# Substitutions in a minibinder against a PorT family protein

The target was a PorT family protein from Bacteroidota.

Target sequence: MPERKVLLWLLFLSFVPFQMKAQAFTGGLLGGLSVNQIDGDEYAGYDKAGIVFGGWVRTNTTGPFQVQGEIRYFGKGAGNRANPDQPDRYYRVRLRYIEVPVLLRYTVSSRIPLGLGLSAGYLAEAKEDLTGDGYIDPVRKFRRLELAGQATAGYDFSSHITGEIRFSYSLIPVRDHPGGQTFLGNLGQYNNNLSFCILYMLGGRR

Starting binder sequence: SEKIQAIIDLLEALLIAAEIIIRILEALLKVLKEEKKKKGDDDDDDDEDIEVLEFVIDLLKDMMPKLEKLKAEAQAQQQQQ

Here is the predicted structure of the unmutated complex.
């Protein structure tokens, strides 16, 4: 079920470049690691690792600003470290997203790209392990849609290789607060993610 | 001046970004509406997702002509210099 919706979304997204004005742009790949938490879940700390990989395209504008779109897999979630003093406090959540960020990009001092933007994400899989006996479907469902803010800072190691530190935080809840909710009192749970990525430019040199 | 040109460049980039975001969200909205029509009312979460997407899309569409106007005003001011 979720796989079909992701495939349909990816199919429709493949037509977005044809719907835009003709633009000269470059493209590439990205890959990296994430550390993740879910704000509002009673636990704190980036205790869940994940992987990030995907592709990006970037406008070749004449000014100092570029627009970059990405399609990426992003492993998110939360965890509680095993604690010998409290061994019965086990908690793991694994959330697997397909995301499409759009970033406004500006390079400072010729080598330091900064980015701000928004992403739409689709939750392809959610699993939860509250006992240590393995991942099962969550008792309380996670929202399929994620809208998140994005902030990035990086370093251009060469004309083709950039390293980036990236921050992502959900703008709407990914799961409702436990218990009854009102539209004014919904505090919810939110993804809070850091990632460390390498971006590689494909194709011709400049 | 160089400051006015930077403002023009920023506004152009914001317009490009907004257009891309709108199209991405419209594609997702289309998928969610087609799946809801096929399944009926089997999940209240889909209704909320559709409402959020529609709100954000409308907000962005309302912002775009304001950004175009600001760009045009900046371009006019630059031509006076």
């Amino acid at each position: 079920m979720p796989e079909r919706k992701v495939l349909l979304w990816l199919l429709f997204l493949s037509f977005v470049p044809f719907q835009m004005k003709a633009q000269a742009f470059t493209g590439g790949l990205l890959g990296g690691l994430s550390v993740n938490q879910i704000d509002g879940d009673e636990y704190a700390g980036y205790d869940k690792a994940g992987i990030v990989f995907g592709g990006w395209v970037r406008t070749n504008t004449t000014g100092p600003f570029q627009v970059q779109g990405e399609i990426r897999y992003f492993g998110k979630g939360a965890g509680n470290r095993a604690n010998p003093d409290q061994p019965d406090r086990y908690y793991r959540v694994r959330l697997r997203y397909i995301e499409v960020p759009v970033l406004l990009r500006y390079t400072v001092s010729s080598r330091i790209p900064l980015g701000l933007g928004l992403s739409a994400g689709y939750l392809a899989e959610a699993k939860e392990d509250l006992t240590g006996d393995g991942y099962i479907d969550p008792v309380r469902k996670f929202r399929r849609l994620e809208l998140a803010g994005q902030a990035t800072a990086g370093y251009d190691f060469s004309s083709h290789i950039t390293g980036e530190i990236r921050f992502s935080y959900s703008l709407i809840p990914v799961r409702d607060h436990p218990g009854g909710q009102t539209f004014l009192g919904n505090l919810g749970q939110y993804n809070n993610n850091l990632s460390f990525c390498i971006l590689y430019m494909l194709g011709g040199r400049r | 001046s160089e400051k006015i040109q930077a403002i023009i460049d920023l506004l152009e980039a914001l317009l490009i970004a907004a257009e891309i975001i709108i199209r991405i969200l419209e594609a997702l909205l289309k998928v969610l509406k087609e799946e809801k029509k096929k399944k009926g009312d089997d999940d209240d979460d889909d209704d909320e997702d559709i409402e959020v997407l529609e709100f954000v899309i409308d907000l962005l569409k309302d912002m775009m002509p304001k950004l175009e106007k600001l760009k045009a005003e900046a371009q006019a001011q630059q031509q006076q210099q």

All complex structures were predicted, and effects on binding were computed from them rather than measured.

## 1. L32F/L53I

L32F/L53I gave a predicted loss relative to the starting design. In binder helix 1, L32 had only grazed target Y122, whereas F32 packed against Y122, R144 and L145. In helix 2, I53 kept leucine's contact with target L145. The added aromatic packing did not explain the loss, and the start remained the running best.

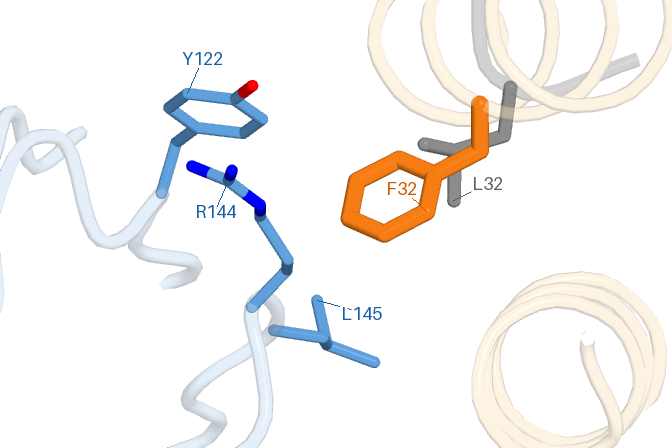
L32F is shown with target Y122, R144 and L145, with the old side chain gray, the new one orange and target residues blue. In every panel, a dashed line is a polar contact in that particular model; the text follows the consensus of the predictions, so the two can differ.

## 2. L25H/D49E

A large predicted loss followed L25H/D49E. Binder L25 had lightly touched the nonpolar target residues A120 and L147, while D49, in helix 2, had formed a salt bridge with target R143 and packed against L145. The mutant could not be placed reliably on the target. Histidine may have been too polar for its site, or glutamate too long to reproduce the aspartate's geometry.

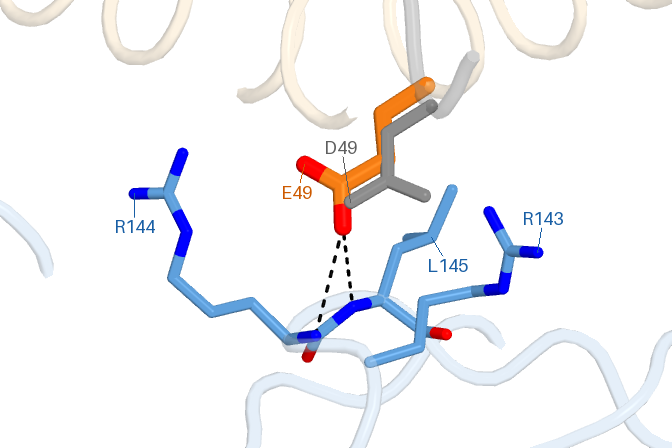
D49E is shown with target R143, R144 and L145.

## 3. E48Y/V52A

The helix 2 mutant E48Y/V52A showed a predicted loss. Binder Y48 exchanged a salt bridge with target R143 for packing against R143 and I172, and binder D49 also lost its bridge to R143. Valine at binder position 52 had rested on target L145 and I172, but alanine only brushed L147 and I172. Reduced charge pairing or thinner hydrophobic packing could have been responsible.

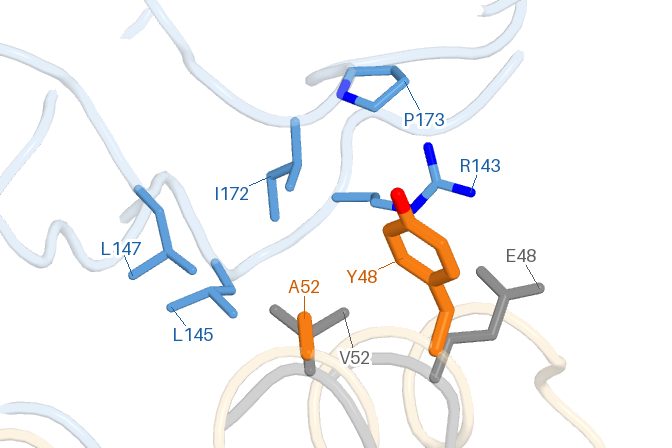
E48Y and V52A are shown with target R143, L145, L147 and I172.

## 4. I24A/L28F

I24A/L28F, in helix 1, produced a large predicted loss. Binder I24 had packed against target W9, L13 and V100, whereas A24 made only a backbone hydrogen bond to W9. Binder F28 retained leucine's contact with target W9 and also reached Y122 and L145, while binder D9 lost contact with target F65. The larger ring may have failed to compensate for the packing removed at position 24, or may itself have shifted the helix.

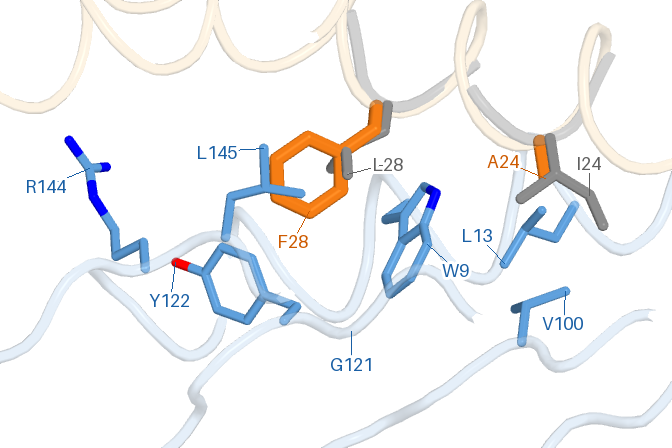
I24A and L28F are shown with target W9, L13, V100, Y122 and L145.

## 5. E19K/D43N

The outcome for E19K/D43N was a predicted loss. Neither binder position 19, in helix 1, nor position 43, in the loop, contacted the target consistently before or after substitution. The pair made the binder less negatively charged, but the contacts offered no explanation.

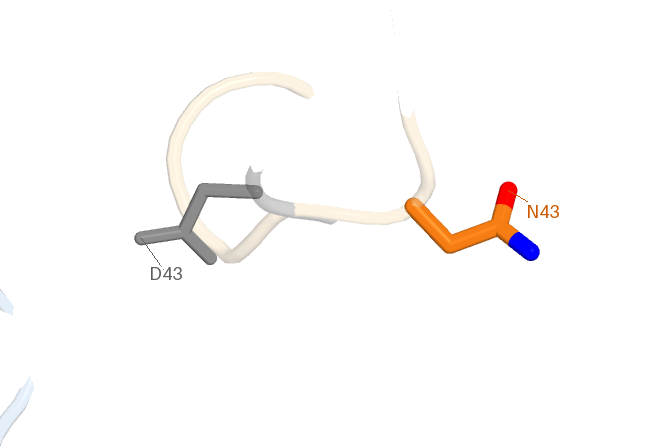
D43N is shown with the old binder laid onto the new pose and no target residue near enough to draw.

## 6. V31L/E48D

V31L/E48D led to a predicted loss. In binder helix 1, V31 had nestled among target K5, L8, W9 and F12, of which leucine retained only W9. The shorter acid at binder position 48 no longer formed a salt bridge with target R143, although binder R23 gained packing against target M20. Valine's compact shape probably suited its site better, but that effect could not be separated from the lost bridge.

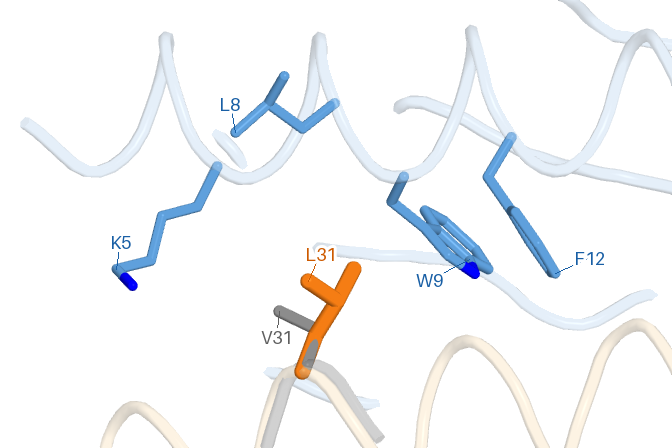
V31L is shown with target K5, L8, W9 and F12.

## 7. D9N/E34V

With D9N/E34V, the predicted loss was large. Binder D9 had lain against target P64 and F65, and E34, farther along helix 1, had made marginal contact with target F12. Both substitutions removed a negative charge. No dependable bound arrangement emerged, and the modest original contacts did not account for so large an effect.

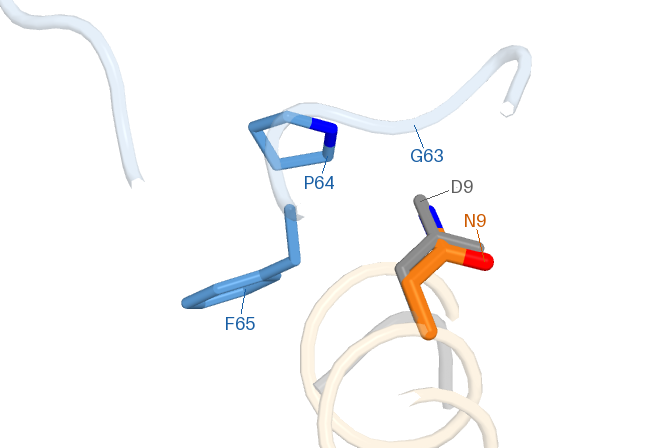
D9N is shown with target G63, P64 and F65.

## 8. K30E/V31I

K30E/V31I resulted in a predicted loss. Binder K30 had packed against target F12, presumably through its long aliphatic stem, whereas glutamate found no stable partner. Binder I31 touched target L7 in place of K5, L8, W9 and F12, and binder E35 gained a hydrogen bond to target Y122. As in mutant 6, a larger residue at position 31 accompanied the loss of valine's contacts, suggesting limited room there.

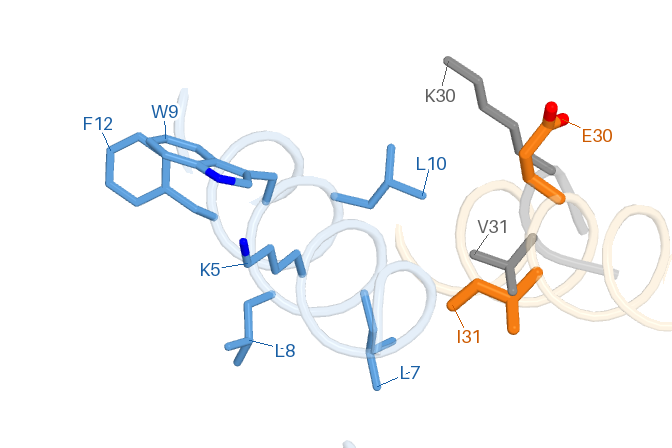
K30E and V31I are shown with target K5, L7, L8, W9 and F12.

## 9. I21T/D49S

I21T/D49S incurred a large predicted loss, leaving the start as the running best. In binder helix 1, I21 had packed against target V102 and L118, but the smaller, polar threonine scarcely reached V102. Binder S49 kept contact with target L145 but lost the salt bridge to R143.

Elsewhere, binder L28 and E35 gained contacts with target L145 and Y122, respectively, and binder D9 left target F65. Each substitution removed a chemically well-matched interaction, so either could have contributed.

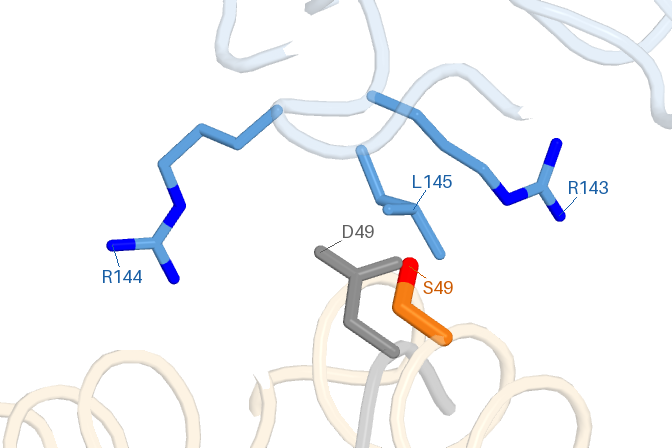
D49S is shown with target R143, R144 and L145.

## 10. I24V/Q80S

I24V/Q80S gave a predicted gain and became the running best, so both substitutions were carried forward. Binder V24 preserved the packing against target W9, L13 and V100 and added a backbone hydrogen bond to W9. Position 80, in helix 2, had no consistent target contact with either side chain. Valine may have allowed a closer approach while retaining the packing that alanine lacked in mutant 4, although I24V was not tested alone.

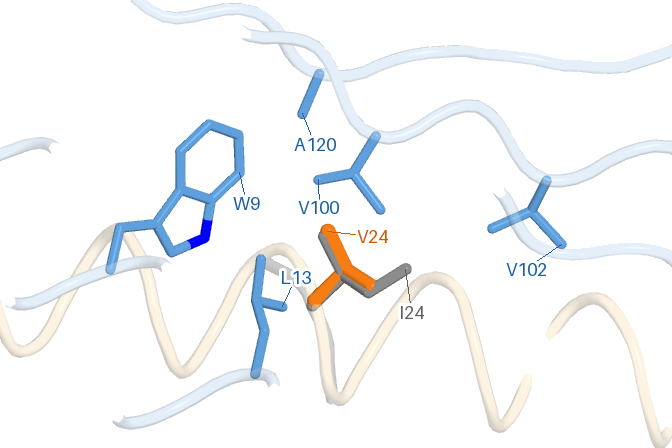
I24V is shown with target W9, L13, V100, V102 and A120.

## 11. E35W/E48D

Against the new running best, E35W/E48D showed a large predicted loss. Binder E35, in helix 1, had packed against target K5, and binder E48 had formed a salt bridge with target R143. The mutant's position on the target was too uncertain to assign contacts. A bulky tryptophan may have fitted poorly beside K5, and aspartate may have fallen short of R143, as in mutant 6.

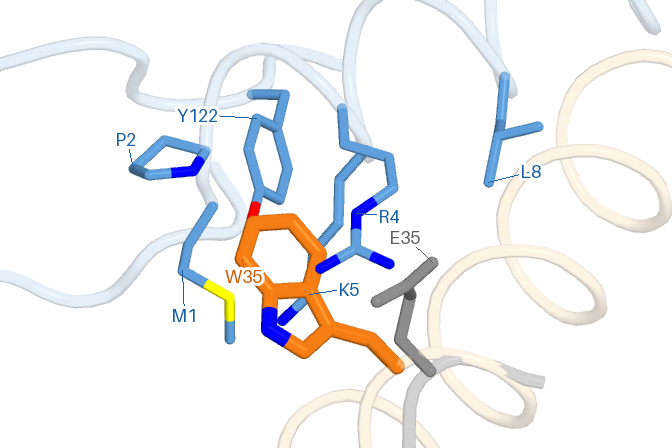
E35W is shown with the mutant laid onto the earlier design's pose, near target R4, K5, L8 and Y122.

## 12. K39M/D49L

A large predicted loss accompanied K39M/D49L. Binder K39, in helix 1, had only skimmed target M1, whereas D49 had paired with target R143 and packed against L145. The complex could not be modelled with confidence. Leucine cannot form a salt bridge, and the result echoed mutants 2 and 9, suggesting a preference for aspartate here, although each mutant carried a second substitution.

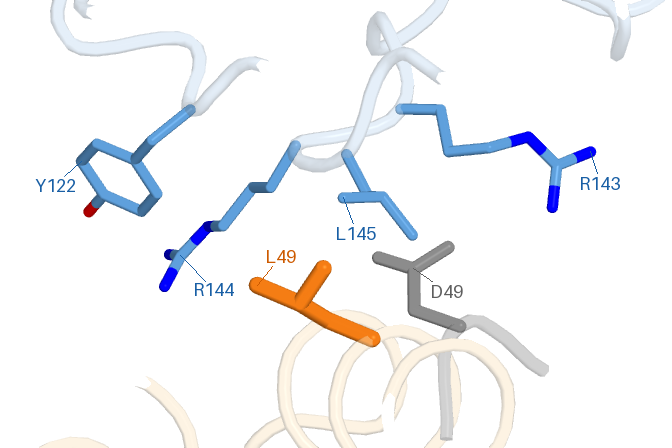
D49L is shown with target Y122, R143, R144 and L145.

## 13. I20M/E48Y

I20M/E48Y yielded a predicted gain, and both substitutions joined the running best. In binder helix 1, I20 had packed against target M20 and V102; methionine kept these contacts and extended to F25 and V67. Binder Y48 packed against target R143 in place of the salt bridge. Binder I16 also gained contact with target Q23, while binder D46 lost a bridge to target K5.

The flexible methionine plausibly filled its hydrophobic site more completely. E48Y had also appeared in mutant 3, so that loss may have reflected V52A, although the backgrounds differed.

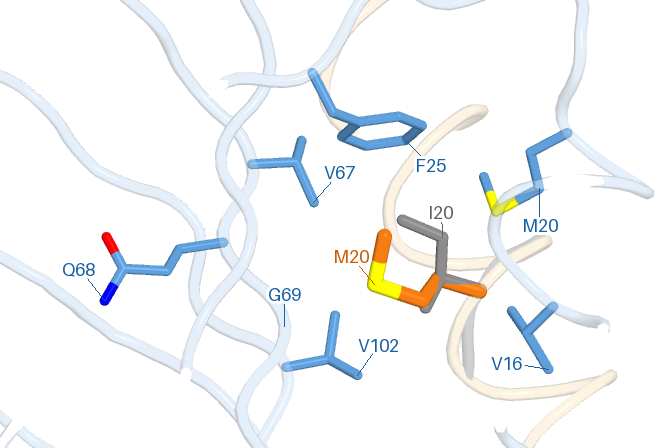
I20M is shown with target V16, M20, F25, V67 and V102.

## 14. M20E/A27Y

For M20E/A27Y, both in helix 1, the result was a large predicted loss. Binder M20 had sat among target M20, F25, V67 and V102, while A27 had been just within reach of target W9, F12 and L13. No reliable binding mode was obtained. Burying a charge among nonpolar residues was probably costly, and tyrosine may have crowded a space that accommodated alanine.

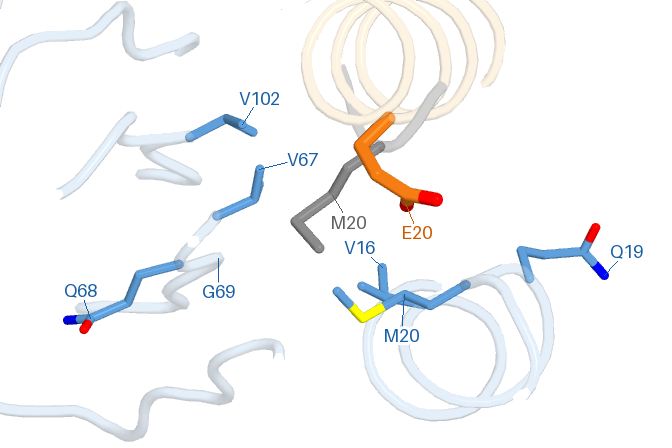
M20E is shown with target V16, Q19, M20, V67 and V102.

## 15. A6L/M64K

A6L/M64K left predicted binding essentially unchanged and was not carried forward. Early in binder helix 1, A6 had hardly reached target F65, whereas leucine packed against P64 and F65. Binder position 64, in helix 2, lacked a lasting target contact as either methionine or lysine. Extra packing at this edge of the interface brought no evident benefit in this pairing.

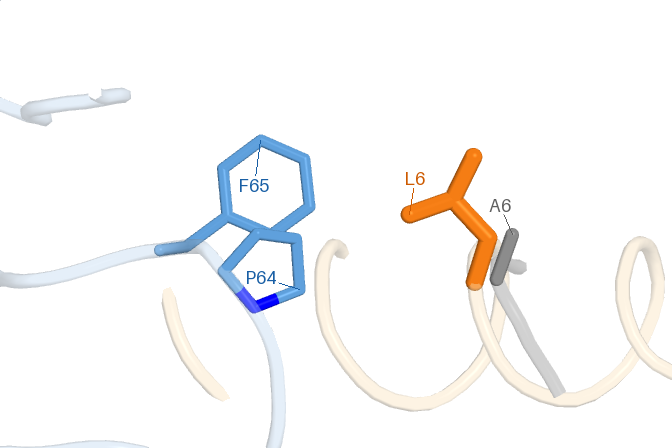
A6L is shown with target P64 and F65.

## Overall design and target preferences

The best design was mutant 13, which carried I20M/I24V/E48Y/Q80S and showed a large predicted gain over the start, with a confidently modelled interface.

Final binder sequence: SEKIQAIIDLLEALLIAAEMIIRVLEALLKVLKEEKKKKGDDDDDDDYDIEVLEFVIDLLKDMMPKLEKLKAEAQAQQQSQ

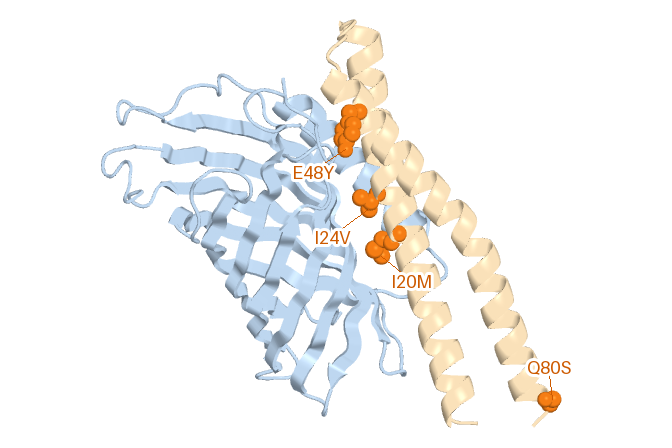
The final complex is shown with the target pale blue, the binder pale orange and side chains that differ from the start as orange spheres.

The predictions favored a largely hydrophobic face along binder helix 1. Binder L10, A13, I16 and A17 covered target F65 and V67, and R23 hydrogen-bonded to target Q19, although none of these positions was varied. The preferred residues farther along were methionine at 20, reaching target F25 and V67; isoleucine at 21, against target V102 and L118; and valine at 24, leucine at 28 and valine at 31, around target W9. In helix 2, the predictions favored aspartate at 49, paired with target R143, and aliphatic residues at 52 and 53 near target L145. Position 48 accommodated glutamate or tyrosine.

Changes to avoid, as judged from paired substitutions only, included polar or charged residues at binder positions 20, 21 and 25, alanine at 24 or 52, aspartate at 48, and replacement of D49. Larger side chains at 27, 28, 31, 32 and 35 also accompanied predicted losses, even where they added contacts.